A nanobody against a phage-associated protein

The target was a phage-associated protein from Pseudomonadota, or possibly one domain of it. Its binding site combined strand residues with backbone available for hydrogen bonding, a neighbouring loop bearing an aspartate and an asparagine, and a helix with an exposed hydrophobic patch. The binder was a nanobody of 121 residues, which used framework positions as well as its variable loops, CDR1, CDR2 and CDR3.

Target sequence: MQVLLGEDFKRALKNYPKEDRRKIAEFIAHVQQNGLSGLPGRNKSSDNVPADDPQWLEKVRFAQRHNLWHYHIGIPKYNGGRYGDLTSAYILHYTLCDGFIKIIGFDRHPPFILPDIPK

Starting nanobody: EVQLVESGGGVVQPGGSLRLSCAASGFIISGYNLYWYRQAAGIERELIARIRTDDDISYVDSVKGRFTISRDNSENTMYLQMNSLRAEDTGLYYCAAELSHIISNEKPSYWGQGTLVTVSS

Modelled complex:
């Protein structure tokens, strides 16, 4: 599966700690080799907004329009769970398209905040 | 053959009721968030109801209190009970499934072809 980087994310990546960049590179290599199968972290649709969110409708529409997903990247570490559903304090935001993903953000989770869509 | 198929549409008078079904074949709905959309003539398709894999339910304001979404994982089917129907509820009703979590290379989404609901006197 091809992996693209959003322009804002690509610029920000240069300033991330070396350990974080290594984990992001490992994720990219895994997706290039195996697609989204066999990843250790939770990989969840970003349209999965809780019903008690007062902005649930706008967030679901936005996530669906942009095919948004988020992946628990194991940064700073995995906090437990089972393989395929491990959680971490930081996630990657990405768009899922036919034959590729585009990584567009890196952020804490929680809170559940959808990323801006860069050019 | 993998598909979602809507049924139960028809013609009903204002104040009436209809029950829509959305049956899945070729995949298991339990891993998917499930959605009802409707499309009136000349308008973009709009989300009206959602049920998540954990049975957390959301409605848009225009259908709250009148429509009830449910699913039966054992029958691989989702439902929409529509009560107190109004002329503005007329449209083509679609079901959709969106994968909640990726564990393997499952297909992320499915759409039905729609079932027509007409509310007229």
């Amino acid at each position: 599966m091809q992996v693209l980087l959003g322009e804002d994310f690509k610029r920000a990546l240069k300033n991330y700690p070396k350990e974080d960049r290594r984990k992001i590179a490992e994720f990219i290599a895994h997706v290039q080799q195996n697609g989204l199968s066999g990843l250790p972290g939770r990989n969840k649709s970003s349209d999965n907004v809780p019903a008690d969110d007062p902005q649930w409708l706008e967030k679901v529409r936005f996530a669906q329009r942009h095919n948004l997903w988020h992946y628990h990247i194991g940064i700073p570490k995995y906090n437990g769970g089972r393989y395929g559903d491990l959680t971490s304090a930081y996630i990657l935001h990405y768009t899922l398209c036919d034959g590729f993903i585009k990584i567009i953000g890196f952020d804490r989770h929680p809170p559940f905040i959808l990323p801006d869509i860069p050019k | 053959e993998v598909q979602l198929v809507e049924s139960g549409g028809g013609v009903v008078q204002p104040g009436g009721s209809l029950r829509l079904s959305c049956a899945a074949s070729g995949f298991i709905i339990s891993g998917y968030n499930l959605y009802w959309y409707r499309q009136a003539a000349g308008i973009e398709r709009e989300l009206i109801a959602r049920i998540r894999t954990d049975d957390d339910i959301s409605y848009v304001d225009s259908v709250k209190g009148r429509f009830t979404i449910s699913r039966d994982n054992s029958e691989n089917t989702m439902y929409l009970q529509m009560n107190s129907l109004r002329a503005e509820d007329t449209g083509l009703y679609y079901c959709a499934a969106e994968l909640s979590h990726i564990i393997s290379n499952e297909k992320p989404s499915y759409w039905g072809q729609g079932t027509l609901v007409t509310v007229s006197s």

Residues are numbered sequentially along each chain, without an antibody numbering scheme. All structures and outcomes described here are model-based predictions that have not been tested by experiment.

In the starting complex, CDR3 residues S100 and I102 paired backbone to backbone with target S45 and N43, while L99 and I102 lay against target W69. CDR1 residues N33 and Y35 and CDR2 residues R50, R52 and D56 hydrogen-bonded to the target loop from D47 to A51. Binder Y37, L47, S58 and V60 met the target helix. Like charges also faced each other, with binder R52 near target K44 and binder E98 near target D47.

The first mutant carried N105->L in CDR3, and predicted binding moved sharply downward from that of the starting design. The asparagine had brushed target N34, G35, L36 and S37, whereas leucine kept only a marginal contact with S37. Such light contacts do not readily explain so large a loss. Possibly the amide helped to shape CDR3 or suited the nearby target backbone, to which a leucine side chain cannot hydrogen-bond. The starting design remained the running best.

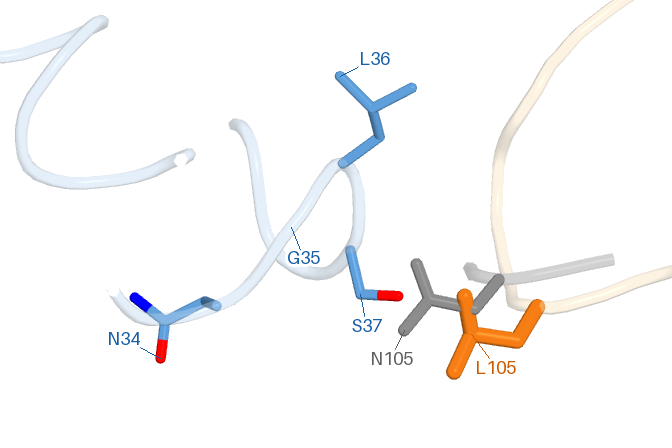
N105->L beside target N34, G35, L36 and S37, with the old side chain in gray, the new one in orange and target residues in blue. Dashes in these pictures mark polar contacts in a single prediction; only those that persist from model to model count as bonds in the text.

The binder with R50->K + P108->L was predicted to be a far weaker hit than the running best. Binder R50 had hydrogen-bonded to the backbone of target D47 and V49, and binder P108 had rested on target L96. The mutant could not be placed reliably on the target. Lysine keeps the charge of arginine but lacks its broad array of hydrogen-bond donors, while leucine removes the backbone restraint of proline, so either swap could have been responsible.

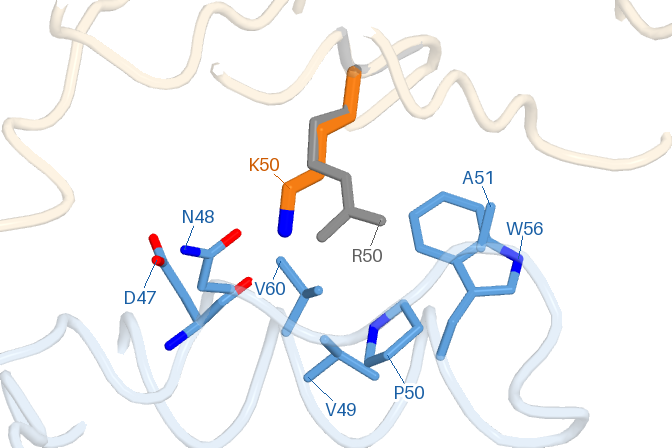
R50->K, overlaid on the earlier design's pose, with the target loop from D47 to A51, W56 and V60.

After N33->D + Y35->R in CDR1, modelled binding was much weaker. The original residues had hydrogen-bonded to target N48 and D47, respectively, and the mutant had no dependable binding geometry. Arginine might seem a natural partner for target D47, but the accompanying aspartate would bring a negative charge toward the same loop. Their separate effects could not be judged.

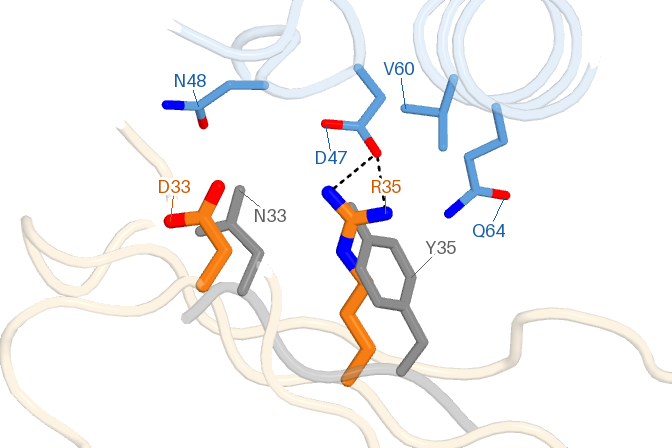
N33->D + Y35->R with target D47, N48, V60 and Q64.

The mutant R50->N + S58->T gave a large loss of predicted affinity. Its position on the target was uncertain, so only the old contacts offered guidance. Asparagine was probably too short to reach the target backbone held by binder R50, and threonine added a branch where binder S58 had sat against target W56.

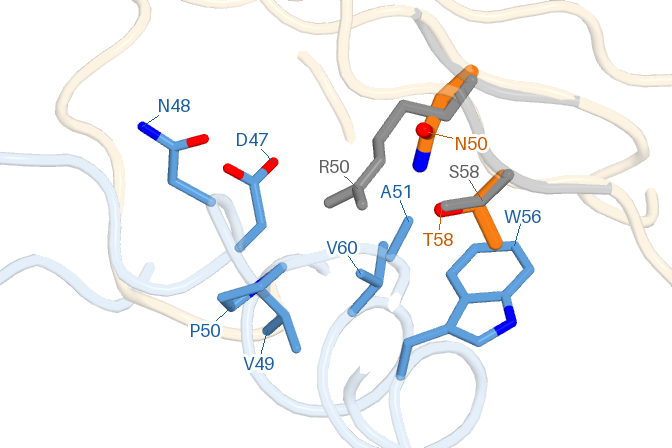
R50->N + S58->T, superimposed on the earlier design's pose, with target D47 to A51, W56 and V60.

The S58->R mutant, set against the running best, was computed to be a far weaker binder. A small CDR2 side chain lying against target W56 had become a long, charged one, and no convincing complex emerged. Because this swap stood alone, the loss belonged to position 58. The likely reason was that the space beside the tryptophan ring could not accommodate the bulk or charge of arginine.

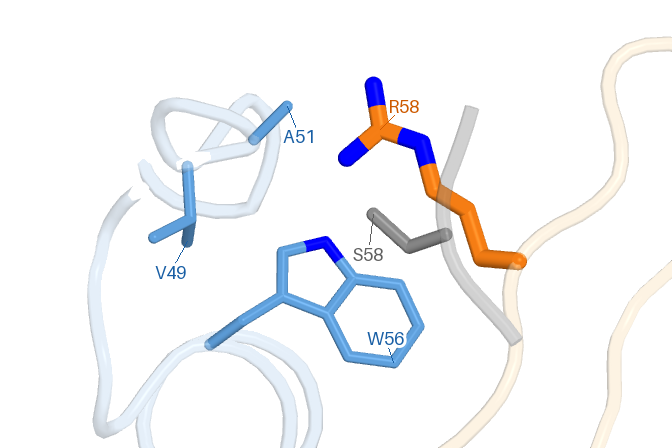
S58->R with target V49, A51 and W56.

As a result of E98->D + S104->R in CDR3, much predicted affinity was lost. Aspartate left a negative charge near target D47, and position 104 exchanged a glancing contact with target S37 for one with N67. The nanobody shifted, losing the backbone bond from its S100 to target S45 and the packing of its L99 and H101 against target W69 and K44. This loosening of CDR3 plausibly accounted for the loss, whichever swap caused it.

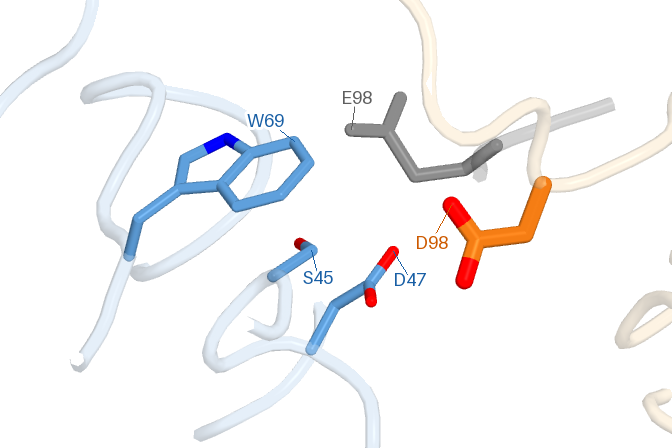
E98->D with target S45, D47 and W69.

With Y35->T + S100->Y, predicted binding moved in neither direction to any clear degree. Threonine gave up the hydrogen bond to target D47. The new Y100 preserved the backbone pairing with target S45 and also leaned on target N48. Elsewhere, binder R50 traded its bond to the backbone of target V49 for a salt bridge with D47, and binder L47 left target L57. Gains and losses may have cancelled, and the starting design was retained.

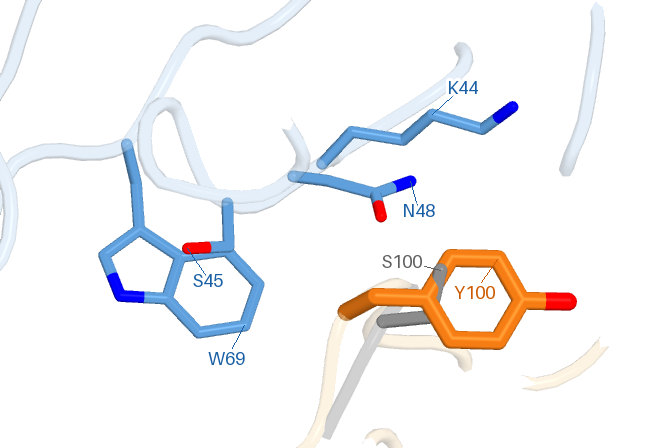
S100->Y with target K44, S45, N48 and W69.

The binder with S58->A was a stronger predicted hit than the running best. Serine had packed against target W56, and alanine lay against both W56 and A51. Removing the hydroxyl probably suited this nonpolar niche, since burying a polar group without a partner is costly. Nearby, binder R52 moved its hydrogen bond to the backbone of target N48, and binder R50 released the backbone of target D47 while holding that of V49. This mutant became the running best.

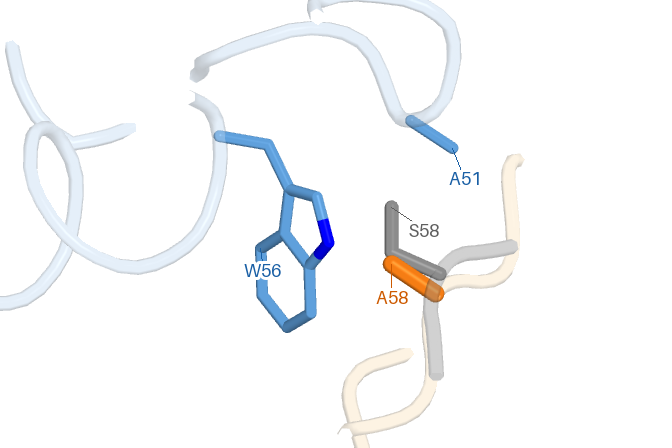
S58->A with target A51 and W56.

Binding after R50->M + N105->F was expected to be much weaker. Methionine packed against target A51 and W56 but could not replace the arginine's hydrogen bond to the V49 backbone. In the running best, binder N105 had bonded to the backbone of target N34 and L36, whereas phenylalanine found no lasting contact. Both swaps removed polar links to the target backbone, for which the added hydrophobic contact apparently did not compensate.

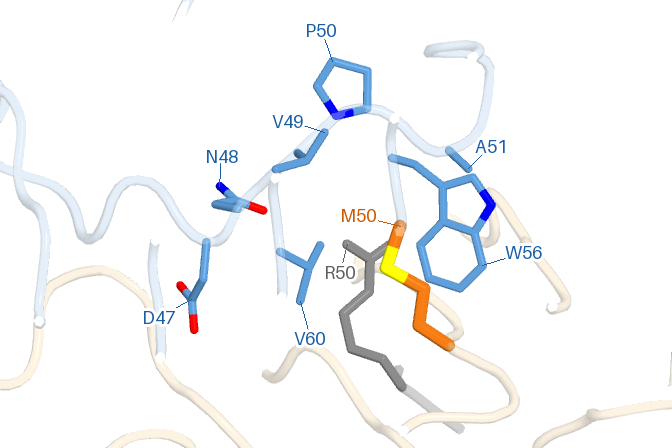
R50->M with the target loop from D47 to A51, W56 and V60.

The mutant R52->T + H101->Q brought a gain in predicted affinity. Binder R52 had packed against target N48 and bonded to its backbone, but threonine only grazed that residue. Binder H101 had lain against target R42 and K44, and glutamine formed a hydrogen bond to target D85. A flexible, neutral amide may have fitted well among these mixed charges, although neither swap was tried alone. Both were carried forward with A58.

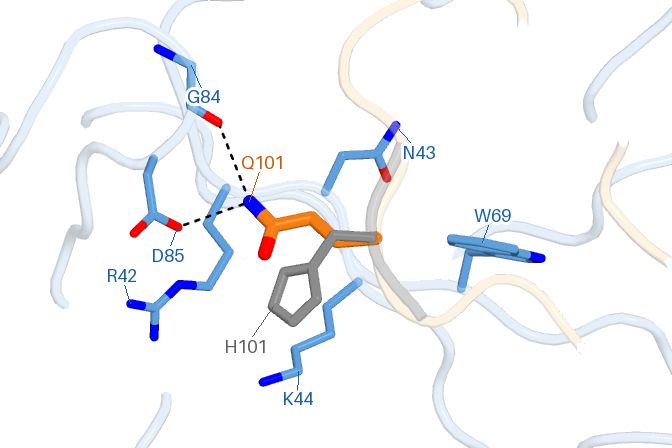
H101->Q with target residues including R42, K44, W69 and D85.

Set against this running best, Y35->W + N105->S was modelled as a far weaker binder. Tryptophan pressed against target D47 and V60 in place of the tyrosine's hydrogen bond to D47, and the backbone of binder S105 bonded to target N67. The nanobody changed position, and again its L99 left target W69 and its S100 lost the pairing with target S45. The larger ring may have displaced it, or the loss of the asparagine may have reshaped CDR3.

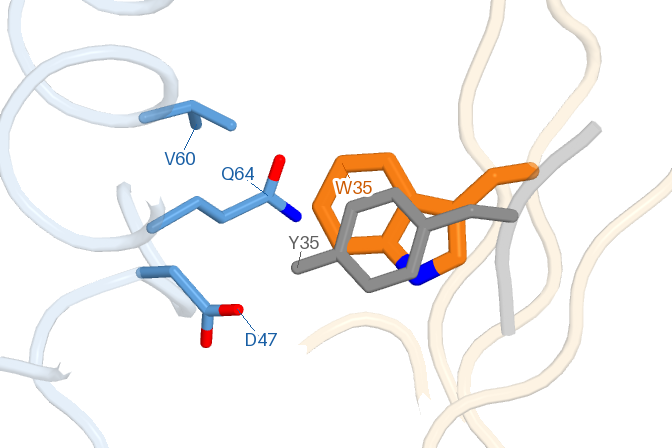
Y35->W with target D47, V60 and Q64.

Through E98->R + S100->V, predicted affinity toward the target was gained. The glutamate had only skirted target D47 and Q64, whereas arginine formed a salt bridge with D47, lay along Q64 and hydrogen-bonded to N67. Valine kept the backbone bond to target S45, and its branched side chain generally favors an extended strand. The contacts made the charge reversal an attractive explanation, but the swaps were not separated. Both entered the running best.

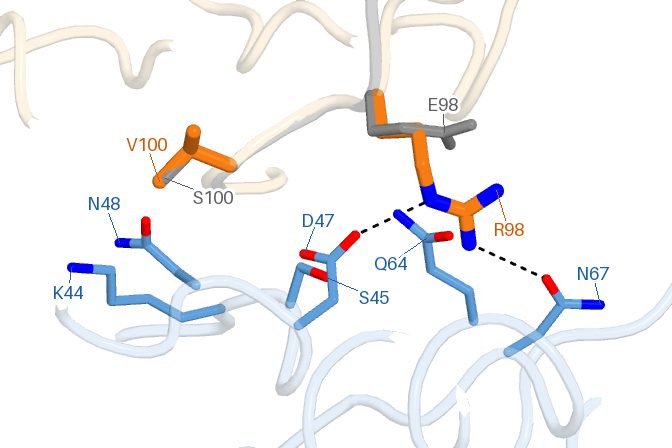
E98->R + S100->V with target K44, S45, D47, N48, Q64 and N67.

For R50->D + D56->S in CDR2, the direction of predicted binding was steeply downward. Binder R50 and D56 had hydrogen-bonded to the backbone of target V49 and A51, respectively, and no trustworthy arrangement was found for the mutant. Aspartate at position 50 could not donate the arginine's hydrogen bond and might have repelled target D47. Serine at position 56 could have loosened the same loop further.

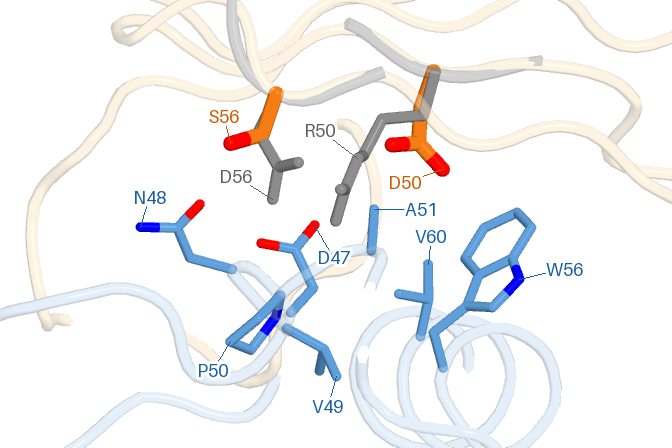
R50->D + D56->S, laid over the earlier design's pose, with target D47 to A51, W56 and V60.

The binder with Y35->T + Q101->I was, by prediction, a hit comparable to the running best. The hydrogen bonds from these positions to target D47 and D85 disappeared, although isoleucine still lay against target K44. Binder V100 also came to rest on K44, and binder N105 regained its bonds to the backbone of target N34 and L36. The lost bonds therefore seemed replaceable, but the swaps were not kept.

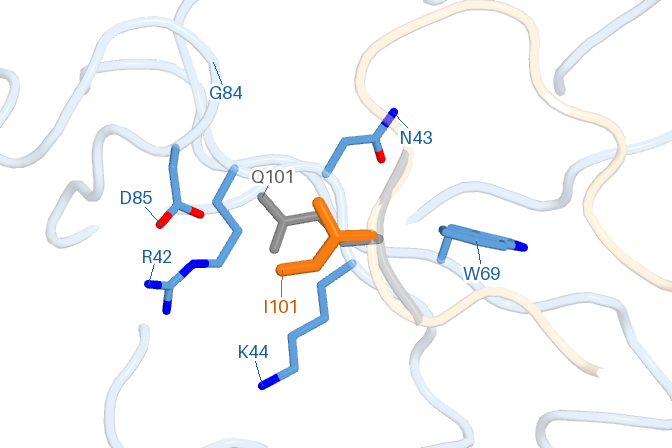
Q101->I with target residues including R42, K44, W69 and D85.

After T52->R + K107->P, computed binding was about the same. The restored arginine bonded to the backbone of target N48, while binder R98 lost its bond to target N67. Neither lysine nor proline at position 107 engaged the target consistently. The result hinted that the earlier gain from R52->T + H101->Q owed more to the glutamine, although the other differences left this uncertain. The running best was unchanged.

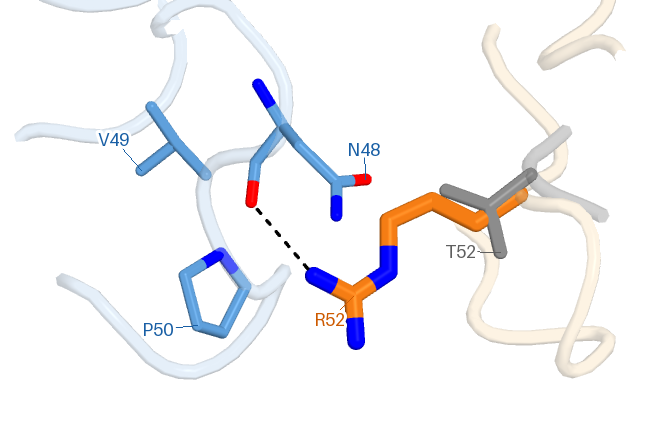
T52->R with target N48, V49 and P50.

The mutant I57->A + I103->L was roughly at parity with the running best in predicted affinity. Binder position 57 was only in fleeting reach of target A51 with either side chain. Leucine at 103 lost the backbone pairing with target G38 and sat loosely near S37, G38 and G84. Binder D56 also let go of target A51, while binder V100 gained contact with target N48. The contacts did not make clear why these losses cost so little, and neither swap was adopted.

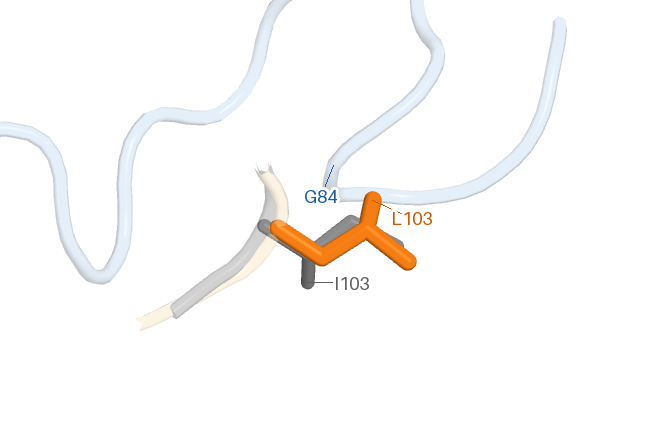
I103->L with target G84.

The best design overall thus carried R52->T + S58->A + E98->R + S100->V + H101->Q. It was predicted to bind far better than the starting nanobody, and its interface was modelled with confidence.

Final nanobody: EVQLVESGGGVVQPGGSLRLSCAASGFIISGYNLYWYRQAAGIERELIARITTDDDIAYVDSVKGRFTISRDNSENTMYLQMNSLRAEDTGLYYCAARLVQIISNEKPSYWGQGTLVTVSS

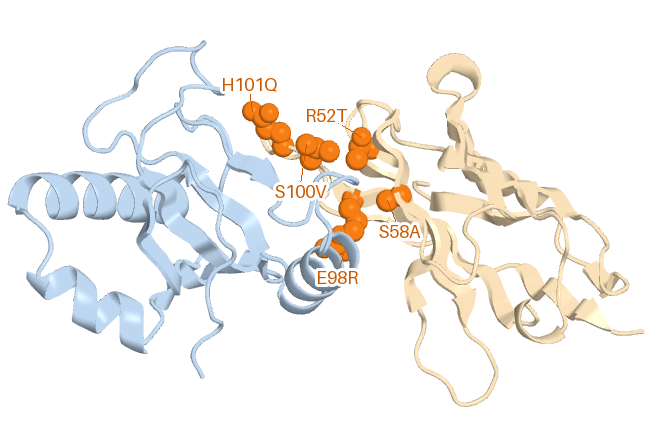
The whole final complex, with the target in pale blue, the binder in pale orange and the side chains that differ from the start as orange spheres.

Taken together, the predictions favored a binder whose CDR3 paired with the backbone of target S45 and N43 through positions 100 and 102, with hydrophobic side chains at 99 and 102 covering target W69. Both mutants that shifted and lost the S45 pairing fared far worse. The side chain at 100 could be serine, tyrosine or valine without breaking that pairing. Near target D47, the preferred combination had arginine at binder position 98 in place of an acid, together with valine at 100. Glutamine at 101 reached target D85, although isoleucine was also tolerated there.

On the loop and helix side of the site, the predictions favored a small, nonpolar residue at binder position 58 against target A51 and W56, supported by framework L47 and V60 on the helix and Y37 bonded to target Q64. They also favored keeping binder R50 as a donor to the target backbone, since every mutant that replaced it did much worse, though always with a second swap present. Binder N105 was likewise best retained despite its light contacts, while positions 52, 57, 103 and 107 appeared more permissive. The clearest things to avoid were arginine at 58 and leucine at 105. Paired swaps also cast doubt on arginine or tryptophan at 35, where tyrosine and the smaller threonine were both accommodated.